# Minibinder variants against a Bradyrhizobium cupin domain-containing protein

The starting design was a helical minibinder of 85 residues, set against a cupin domain-containing protein from Bradyrhizobium.

Target sequence: MFADIEGEDRTRAYRVVRSIDAVASKGADANYAWRKLASGIGEQRLETFLLELSAKPRKPTLVAHPGEEMCFVLDGSVEFQVGDETIALERGDSIHLRSDVPHMAWARGSGSARLLMVTSIENQSAIAVEWWSNIAGRKSERESTAKGRAK

Starting binder: SEEEVEELKRRFKEAARKLEENKGTSEFNNYVDELIEIYKALRRLLDDDDEVIKGSRSFLYYVQLHESDLLTEENKEKLRKVLSE

Binder helix 1 lay against a target helix, with K9, F12 and K13 gathered around target W132. Binder helix 3 crossed the target's strands and loops: Y61 met target V63, Q64 and L65 met target W34, H66 hydrogen-bonded to target E47, and D69 formed a salt bridge with target K36. Binder helix 4 touched the target loop from K26 to D29.

All structures and outcomes here were computed, and none was measured. Each variant was built on and compared with the current lead, the best design up to that point. Replacements always refer to binder residues.

## 1. Y62M

With Y62M, binding was expected to stay about level with the starting design. The tyrosine in helix 3 had touched target H65 and hydrogen-bonded to target Q124. In a shifted pose, methionine kept H65, gave up Q124 and reached target P66 and A128. New nonpolar contact may have offset the lost bond. The starting design remained the lead.

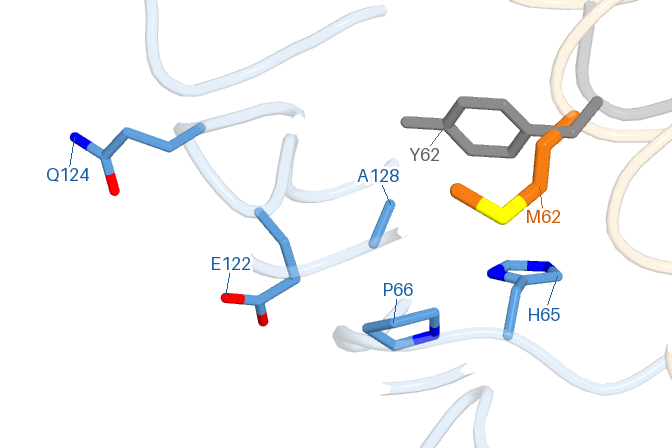
Y62M near target H65, P66, Q124 and A128, with the old side chain gray, the new one orange and target residues blue. The close-ups each come from a single predicted structure, whose polar contacts are dashed; some don't hold up in repeat predictions, and the text doesn't count them.

## 2. E51P + R57Q + Y62M

For E51P + R57Q + Y62M, the predicted verdict was improved binding. Binder E51 had only grazed the target helix, whereas proline rested against target W132 and A136, a nonpolar surface plausibly better suited to it. Binder Q57 touched target T61 without arginine's hydrogen bond, and M62 touched only target H65. The binder moved, and its H66 gained a backbone hydrogen bond to target K36 while D69 lost its salt bridge.

Since Y62M alone had been neutral, the gain probably needed at least one of the other replacements. All three were carried forward.

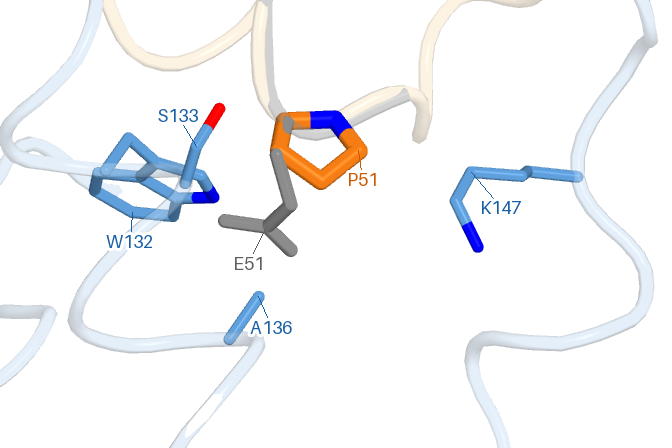
E51P near target W132 and A136, with the old binder laid onto the new pose.

## 3. Q64M + L65N + L83V

Q64M + L65N + L83V appeared severely detrimental to predicted binding. Binder Q64 and L65 had covered target W34, with L65 also reaching target F49, while L83 had only brushed target T61. The variant could not be placed reliably, so its contacts were unknown. A polar asparagine facing two aromatic rings was a plausible but untested cause. The lead stood.

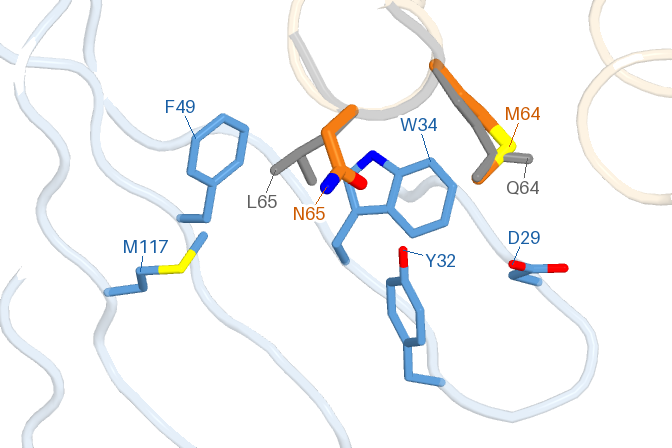
L65N and Q64M near target Y32, W34 and F49, with the variant laid onto the earlier design's pose.

## 4. L65M

Modelled against the target, L65M showed essentially no change in affinity. Methionine kept leucine's contacts with target W34 and F49 and extended to target Y32 and M117, while binder P51 lost target A136. This hydrophobic patch seemed to accept either side chain, and extra reach alone brought no advantage. Leucine was kept.

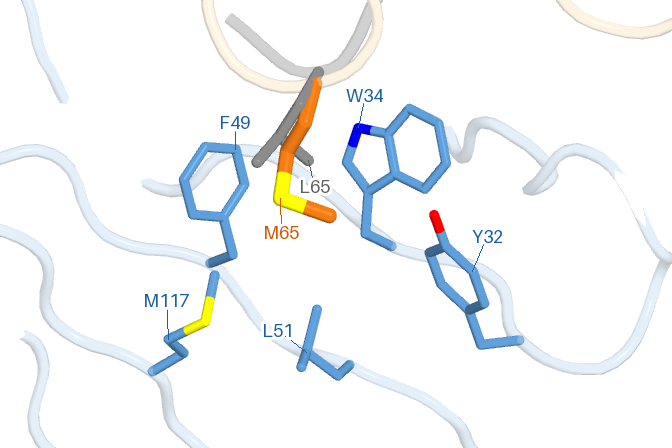
L65M among target Y32, W34, F49 and M117.

## 5. E20M + G55A + Y61W

Introduced into the current lead, E20M + G55A + Y61W produced a predicted gain in binding. Binder M20 in helix 1 added target Q124 to the existing contact with S125. In helix 3, A55 set a methyl group against target I135, where glycine had offered almost no surface, and W61 spanned target Y32 and V63, where tyrosine had reached only V63. As the binder resettled, its K9 and K13 formed hydrogen bonds to the target's A136 backbone and S133, respectively.

Each replacement added nonpolar surface, a likely benefit, though their shares could not be separated. This variant became the lead.

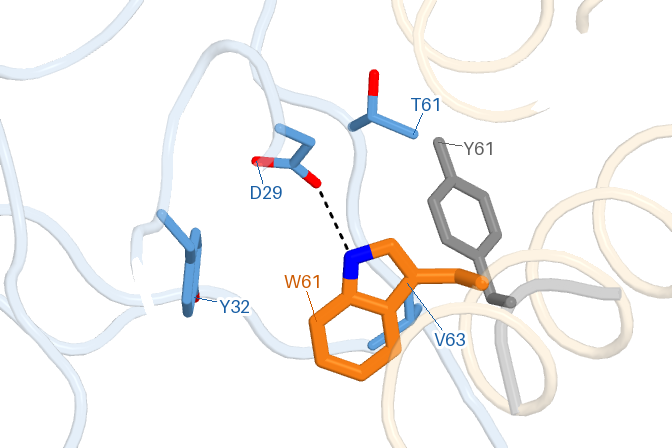
Y61W beside target Y32, T61 and V63.

## 6. W61E

With W61E, the target was predicted to be held more weakly. Glutamate kept target V63 but lost Y32 and brought a negative charge close to target D29. The pose changed, and binder S58 lost its own contact with V63. Charge repulsion and the missing aromatic surface probably both mattered. Tryptophan stayed.

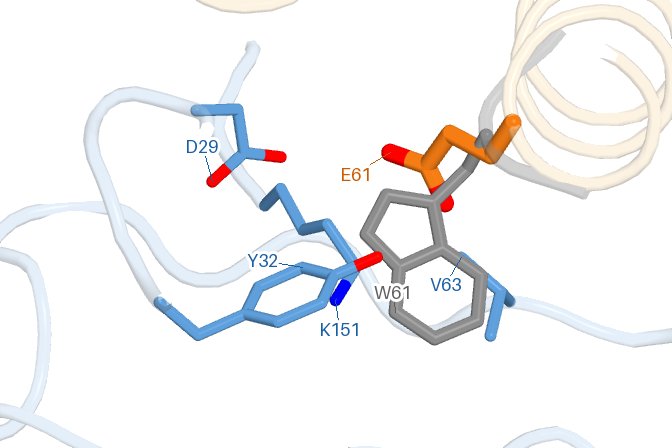
W61E near target D29, Y32 and V63.

## 7. S56T + Q64F + L65M

With S56T + Q64F + L65M, binding was expected to increase relative to the current lead. Binder T56 preserved serine's hydrogen bond to target W132. Binder F64 gave up glutamine's bond to target D29 and placed an aromatic ring against target W34. Binder M65 kept target W34 and F49, adding M117 and a backbone hydrogen bond to W34, while W61 reached target M104.

Fuller hydrophobic coverage around target W34 was a reasonable explanation. L65M had been neutral on an earlier lead, so it probably did not act alone. All three were adopted.

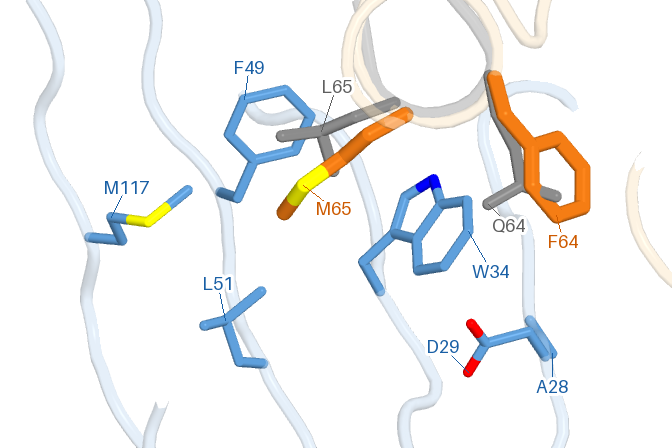
L65M and Q64F near target D29, W34, F49 and M117.

## 8. M20E + V52A + A55G

For M20E + V52A + A55G, the computed verdict was a large impairment. Binder E20 still touched target Q124 and S125, but trimming positions 52 and 55 removed their contacts with target A136 and I135. The binder shifted and lost its hydrogen bonds from K13 to target S133 and from T56 to target W132. The small nonpolar groups may have helped seat it against the target helix. The lead was unchanged.

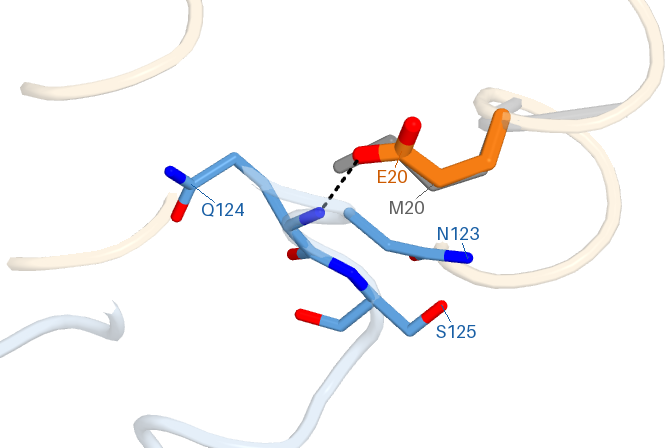
M20E near target N123, Q124 and S125, with the old binder laid onto the new pose.

## 9. K13S + T56I + M65R

K13S + T56I + M65R appeared highly detrimental to modelled binding, and no trustworthy arrangement of the complex emerged. Serine lacked the reach of the lysine that had bonded to target S133, and isoleucine lacked the hydroxyl for a bond to target W132. Arginine put a charge where methionine had met target W34, F49 and M117. Any of these could have contributed, and none was kept.

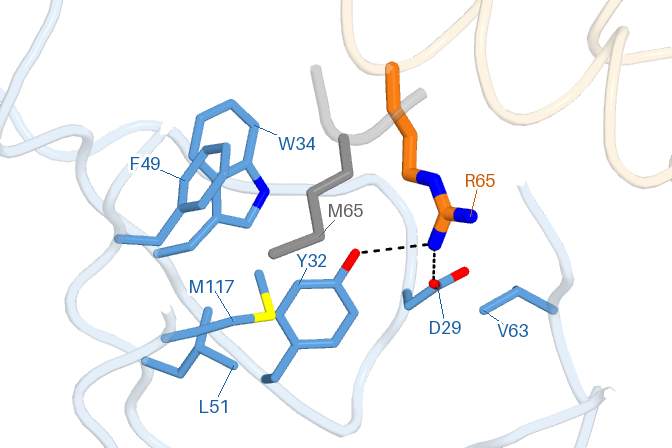
M65R near target W34, F49 and M117.

## 10. F12W + S58N + E67Q

F12W + S58N + E67Q showed a large loss in predicted affinity. Binder F12 had rested against target W132, but tryptophan merely skimmed target S133. Binder N58 retained serine's contacts with target V63 and A64 and added W132, while Q67 gained a hydrogen bond to target Q124. However, binder K13 and T56 lost their bonds to the target helix, suggesting that added bulk near target W132 disturbed the fit. The variant was dropped.

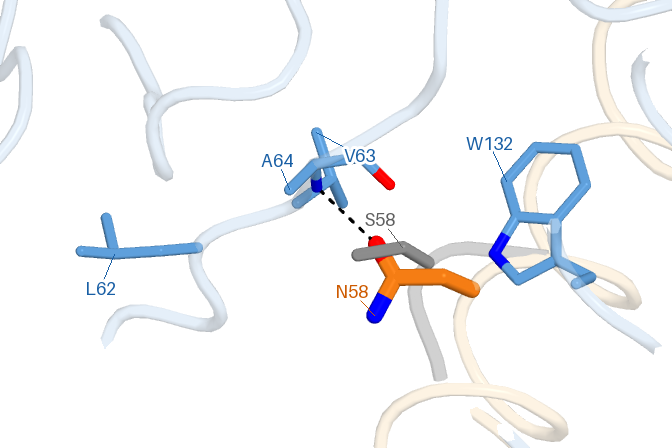
S58N near target V63, A64 and W132.

## 11. S58V + F59I + E67S

Placed in the current lead, S58V + F59I + E67S produced a predicted loss in binding. Binder V58 lost serine's hydrogen bond to the target A64 backbone and met target H65 and W131 instead. Binder I59 kept target A128 but exchanged V129 for W131 and W132, and S67 remained marginal. Binder W61 lost target Y32, V63 and M104, which the new contacts apparently could not make up for. The lead stood.

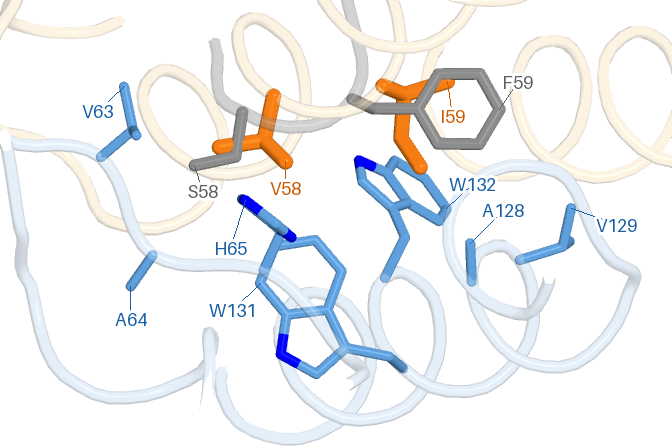
F59I and S58V near target A64, H65, V129, W131 and W132.

## 12. T56G + F64Y + E67D

With T56G + F64Y + E67D, the target was expected to be held much more weakly. Binder Y64 kept target W34, added G27 and A28, and hydrogen-bonded to the target K26 backbone. But binder G56 lost the bond to target W132, and the shorter D67 made no lasting contact. Glycine may also have loosened helix 3, and the tyrosine could not be judged separately. Nothing was carried forward.

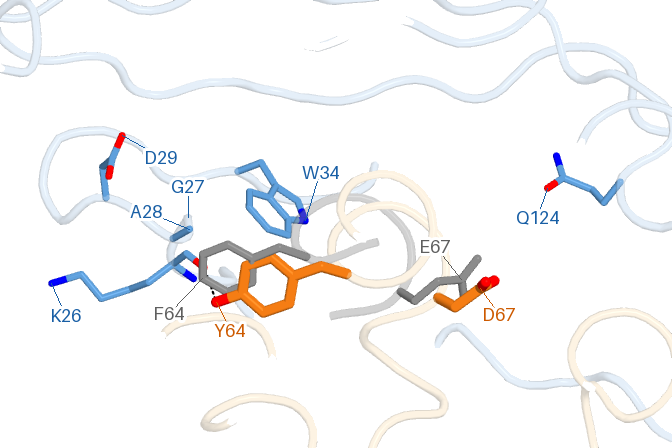
F64Y and E67D with target K26, G27, A28, W34 and Q124.

## 13. E2Q + K9N + F64A

With E2Q + K9N + F64A, binding was expected to fall far below that of the current lead. Binder position 2 had hardly been involved. Binder N9 lost lysine's contacts with target W132 and A136, including the backbone hydrogen bond, and A64 only grazed target W34. Shortening side chains at two separate parts of the interface probably explained the drop. The lead was retained.

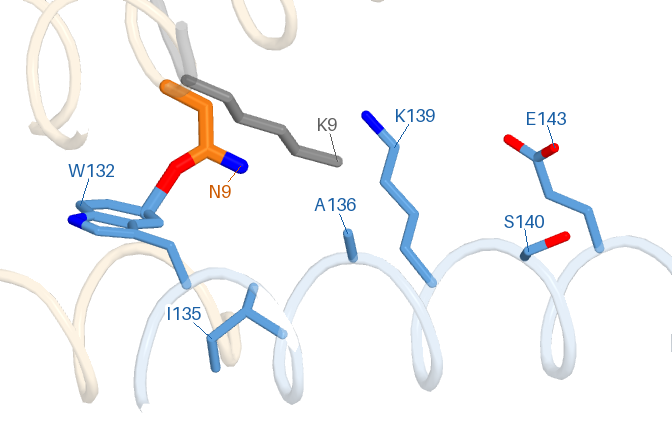
K9N near target W132, A136 and K139.

## 14. E67N

For E67N, the predicted verdict was improvement. Glutamate had scarcely reached target Q124, whereas asparagine hydrogen-bonded to it. Binder K23 also gained a bond to Q124, while binder W61 reached target W34 and F64 reached target A28. A neutral amide, able to both donate and accept hydrogen bonds, seemed to suit the target glutamine. Q67 had also bonded there in variant 10, where the other replacements may have masked any benefit. This variant became the lead.

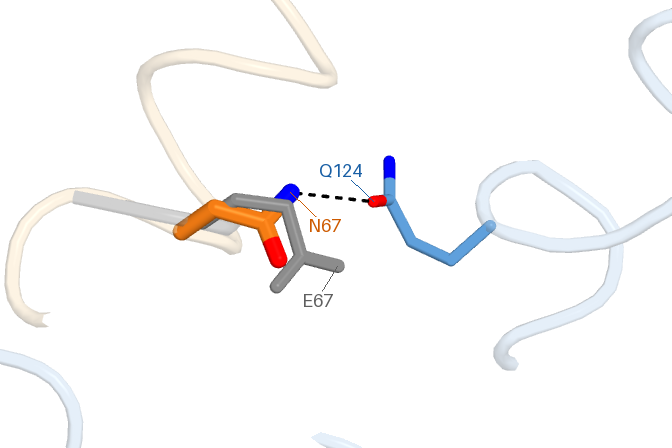
E67N beside target Q124.

## 15. F12W + K23E + V52A

F12W + K23E + V52A appeared strongly detrimental to predicted binding. This time binder W12 touched target W132 and S133, and A52 kept target A136. Binder E23, in a loop, lost lysine's bonds to the side chain and backbone of target Q124. The binder moved, with K9 losing target W132 and K13 its bond to target S133. The missing Q124 bonds and a displaced helix 1 were both plausible causes. The variant was set aside.

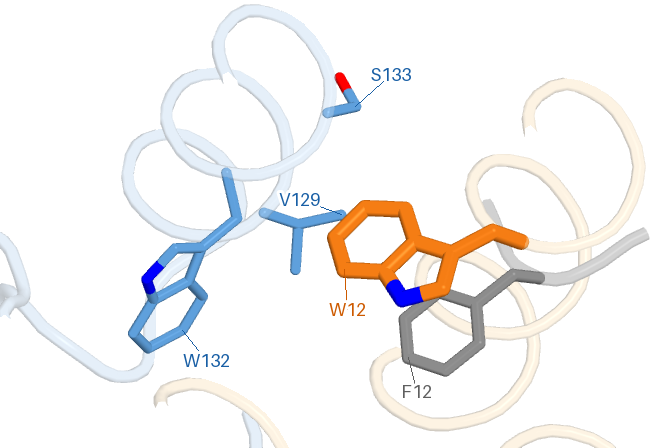
F12W near target V129, W132 and S133.

## 16. F12I + D69V + R80K

F12I + D69V + R80K showed a steep loss in computed affinity. None of the new side chains held a lasting contact in the altered pose. Binder I12 lost target W132, V69 could not form the salt bridge with target K36, and K80 lost arginine's contacts with the target K26 backbone and A28. With three helices affected at once, the cause could not be narrowed down. The lead stayed.

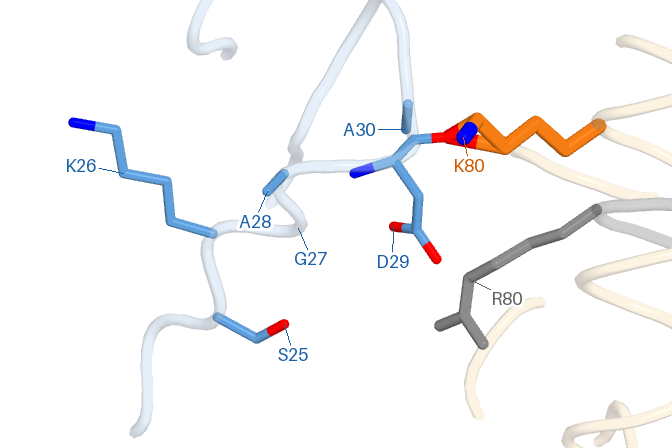
R80K beside target K26, G27 and A28.

## 17. M62Y + N67L + E85D

Introduced into the current lead, M62Y + N67L + E85D produced a large predicted loss in binding. Binder Y62 kept target H65 but lost methionine's contact with target N123 and its backbone bond to target Q124. Binder L67 could not replace asparagine's bond to Q124, and position 85 stayed off the interface. The binder also shifted along the target helix. Because tyrosine and methionine had been comparable in variant 1, the loss of N67 was a likely contributor, though the surroundings had since changed. These replacements were not kept.

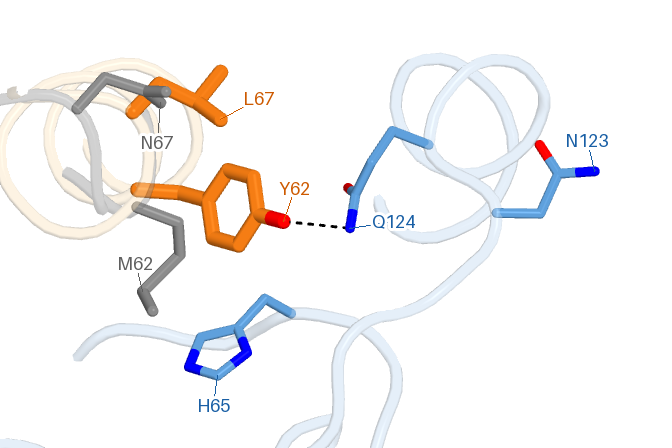
M62Y and N67L near target H65, N123 and Q124.

## What the predictions favored

Variant 14 was the best design overall, with a confidently modelled interface and far better predicted binding than the start. It carried E20M + E51P + G55A + S56T + R57Q + Y61W + Y62M + Q64F + L65M + E67N.

Final binder: SEEEVEELKRRFKEAARKLMENKGTSEFNNYVDELIEIYKALRRLLDDDDPVIKATQSFLWMVFMHNSDLLTEENKEKLRKVLSE

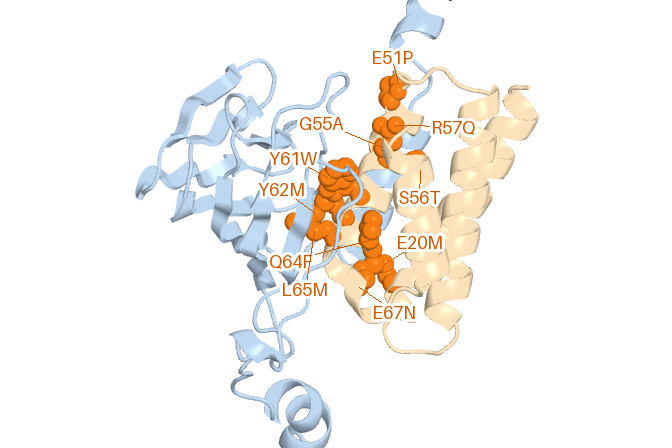
The final complex, with the target pale blue, the binder pale orange and side chains that differ from the start as orange spheres.

Around target Y32, W34, F49 and M117, the predictions favored large hydrophobic side chains: binder W61, F64 and methionine or leucine at 65. Polar and charged groups bordered this patch, with binder H66 bonding to target E47 and D69 to target K36. Binder S58 and R80 secured the target backbone at A64 and K26.

Along the target helix around W132, the favored binder offered aromatic F12 and F59, compact nonpolar V52 and A55, and hydrogen bonds from K9, K13 and T56. At target Q124, it offered polar partners in N67 and K23.

The best-isolated lessons were to use asparagine over glutamate at binder position 67 and to avoid replacing binder W61 with an acid near target D29. On the weaker evidence of combined replacements, the predictions also disfavored polar or charged side chains at binder position 65, substitutes for F12, shorter side chains at 9, 13, 52, 55 and 64, and loss of the hydroxyl at 56 or 58.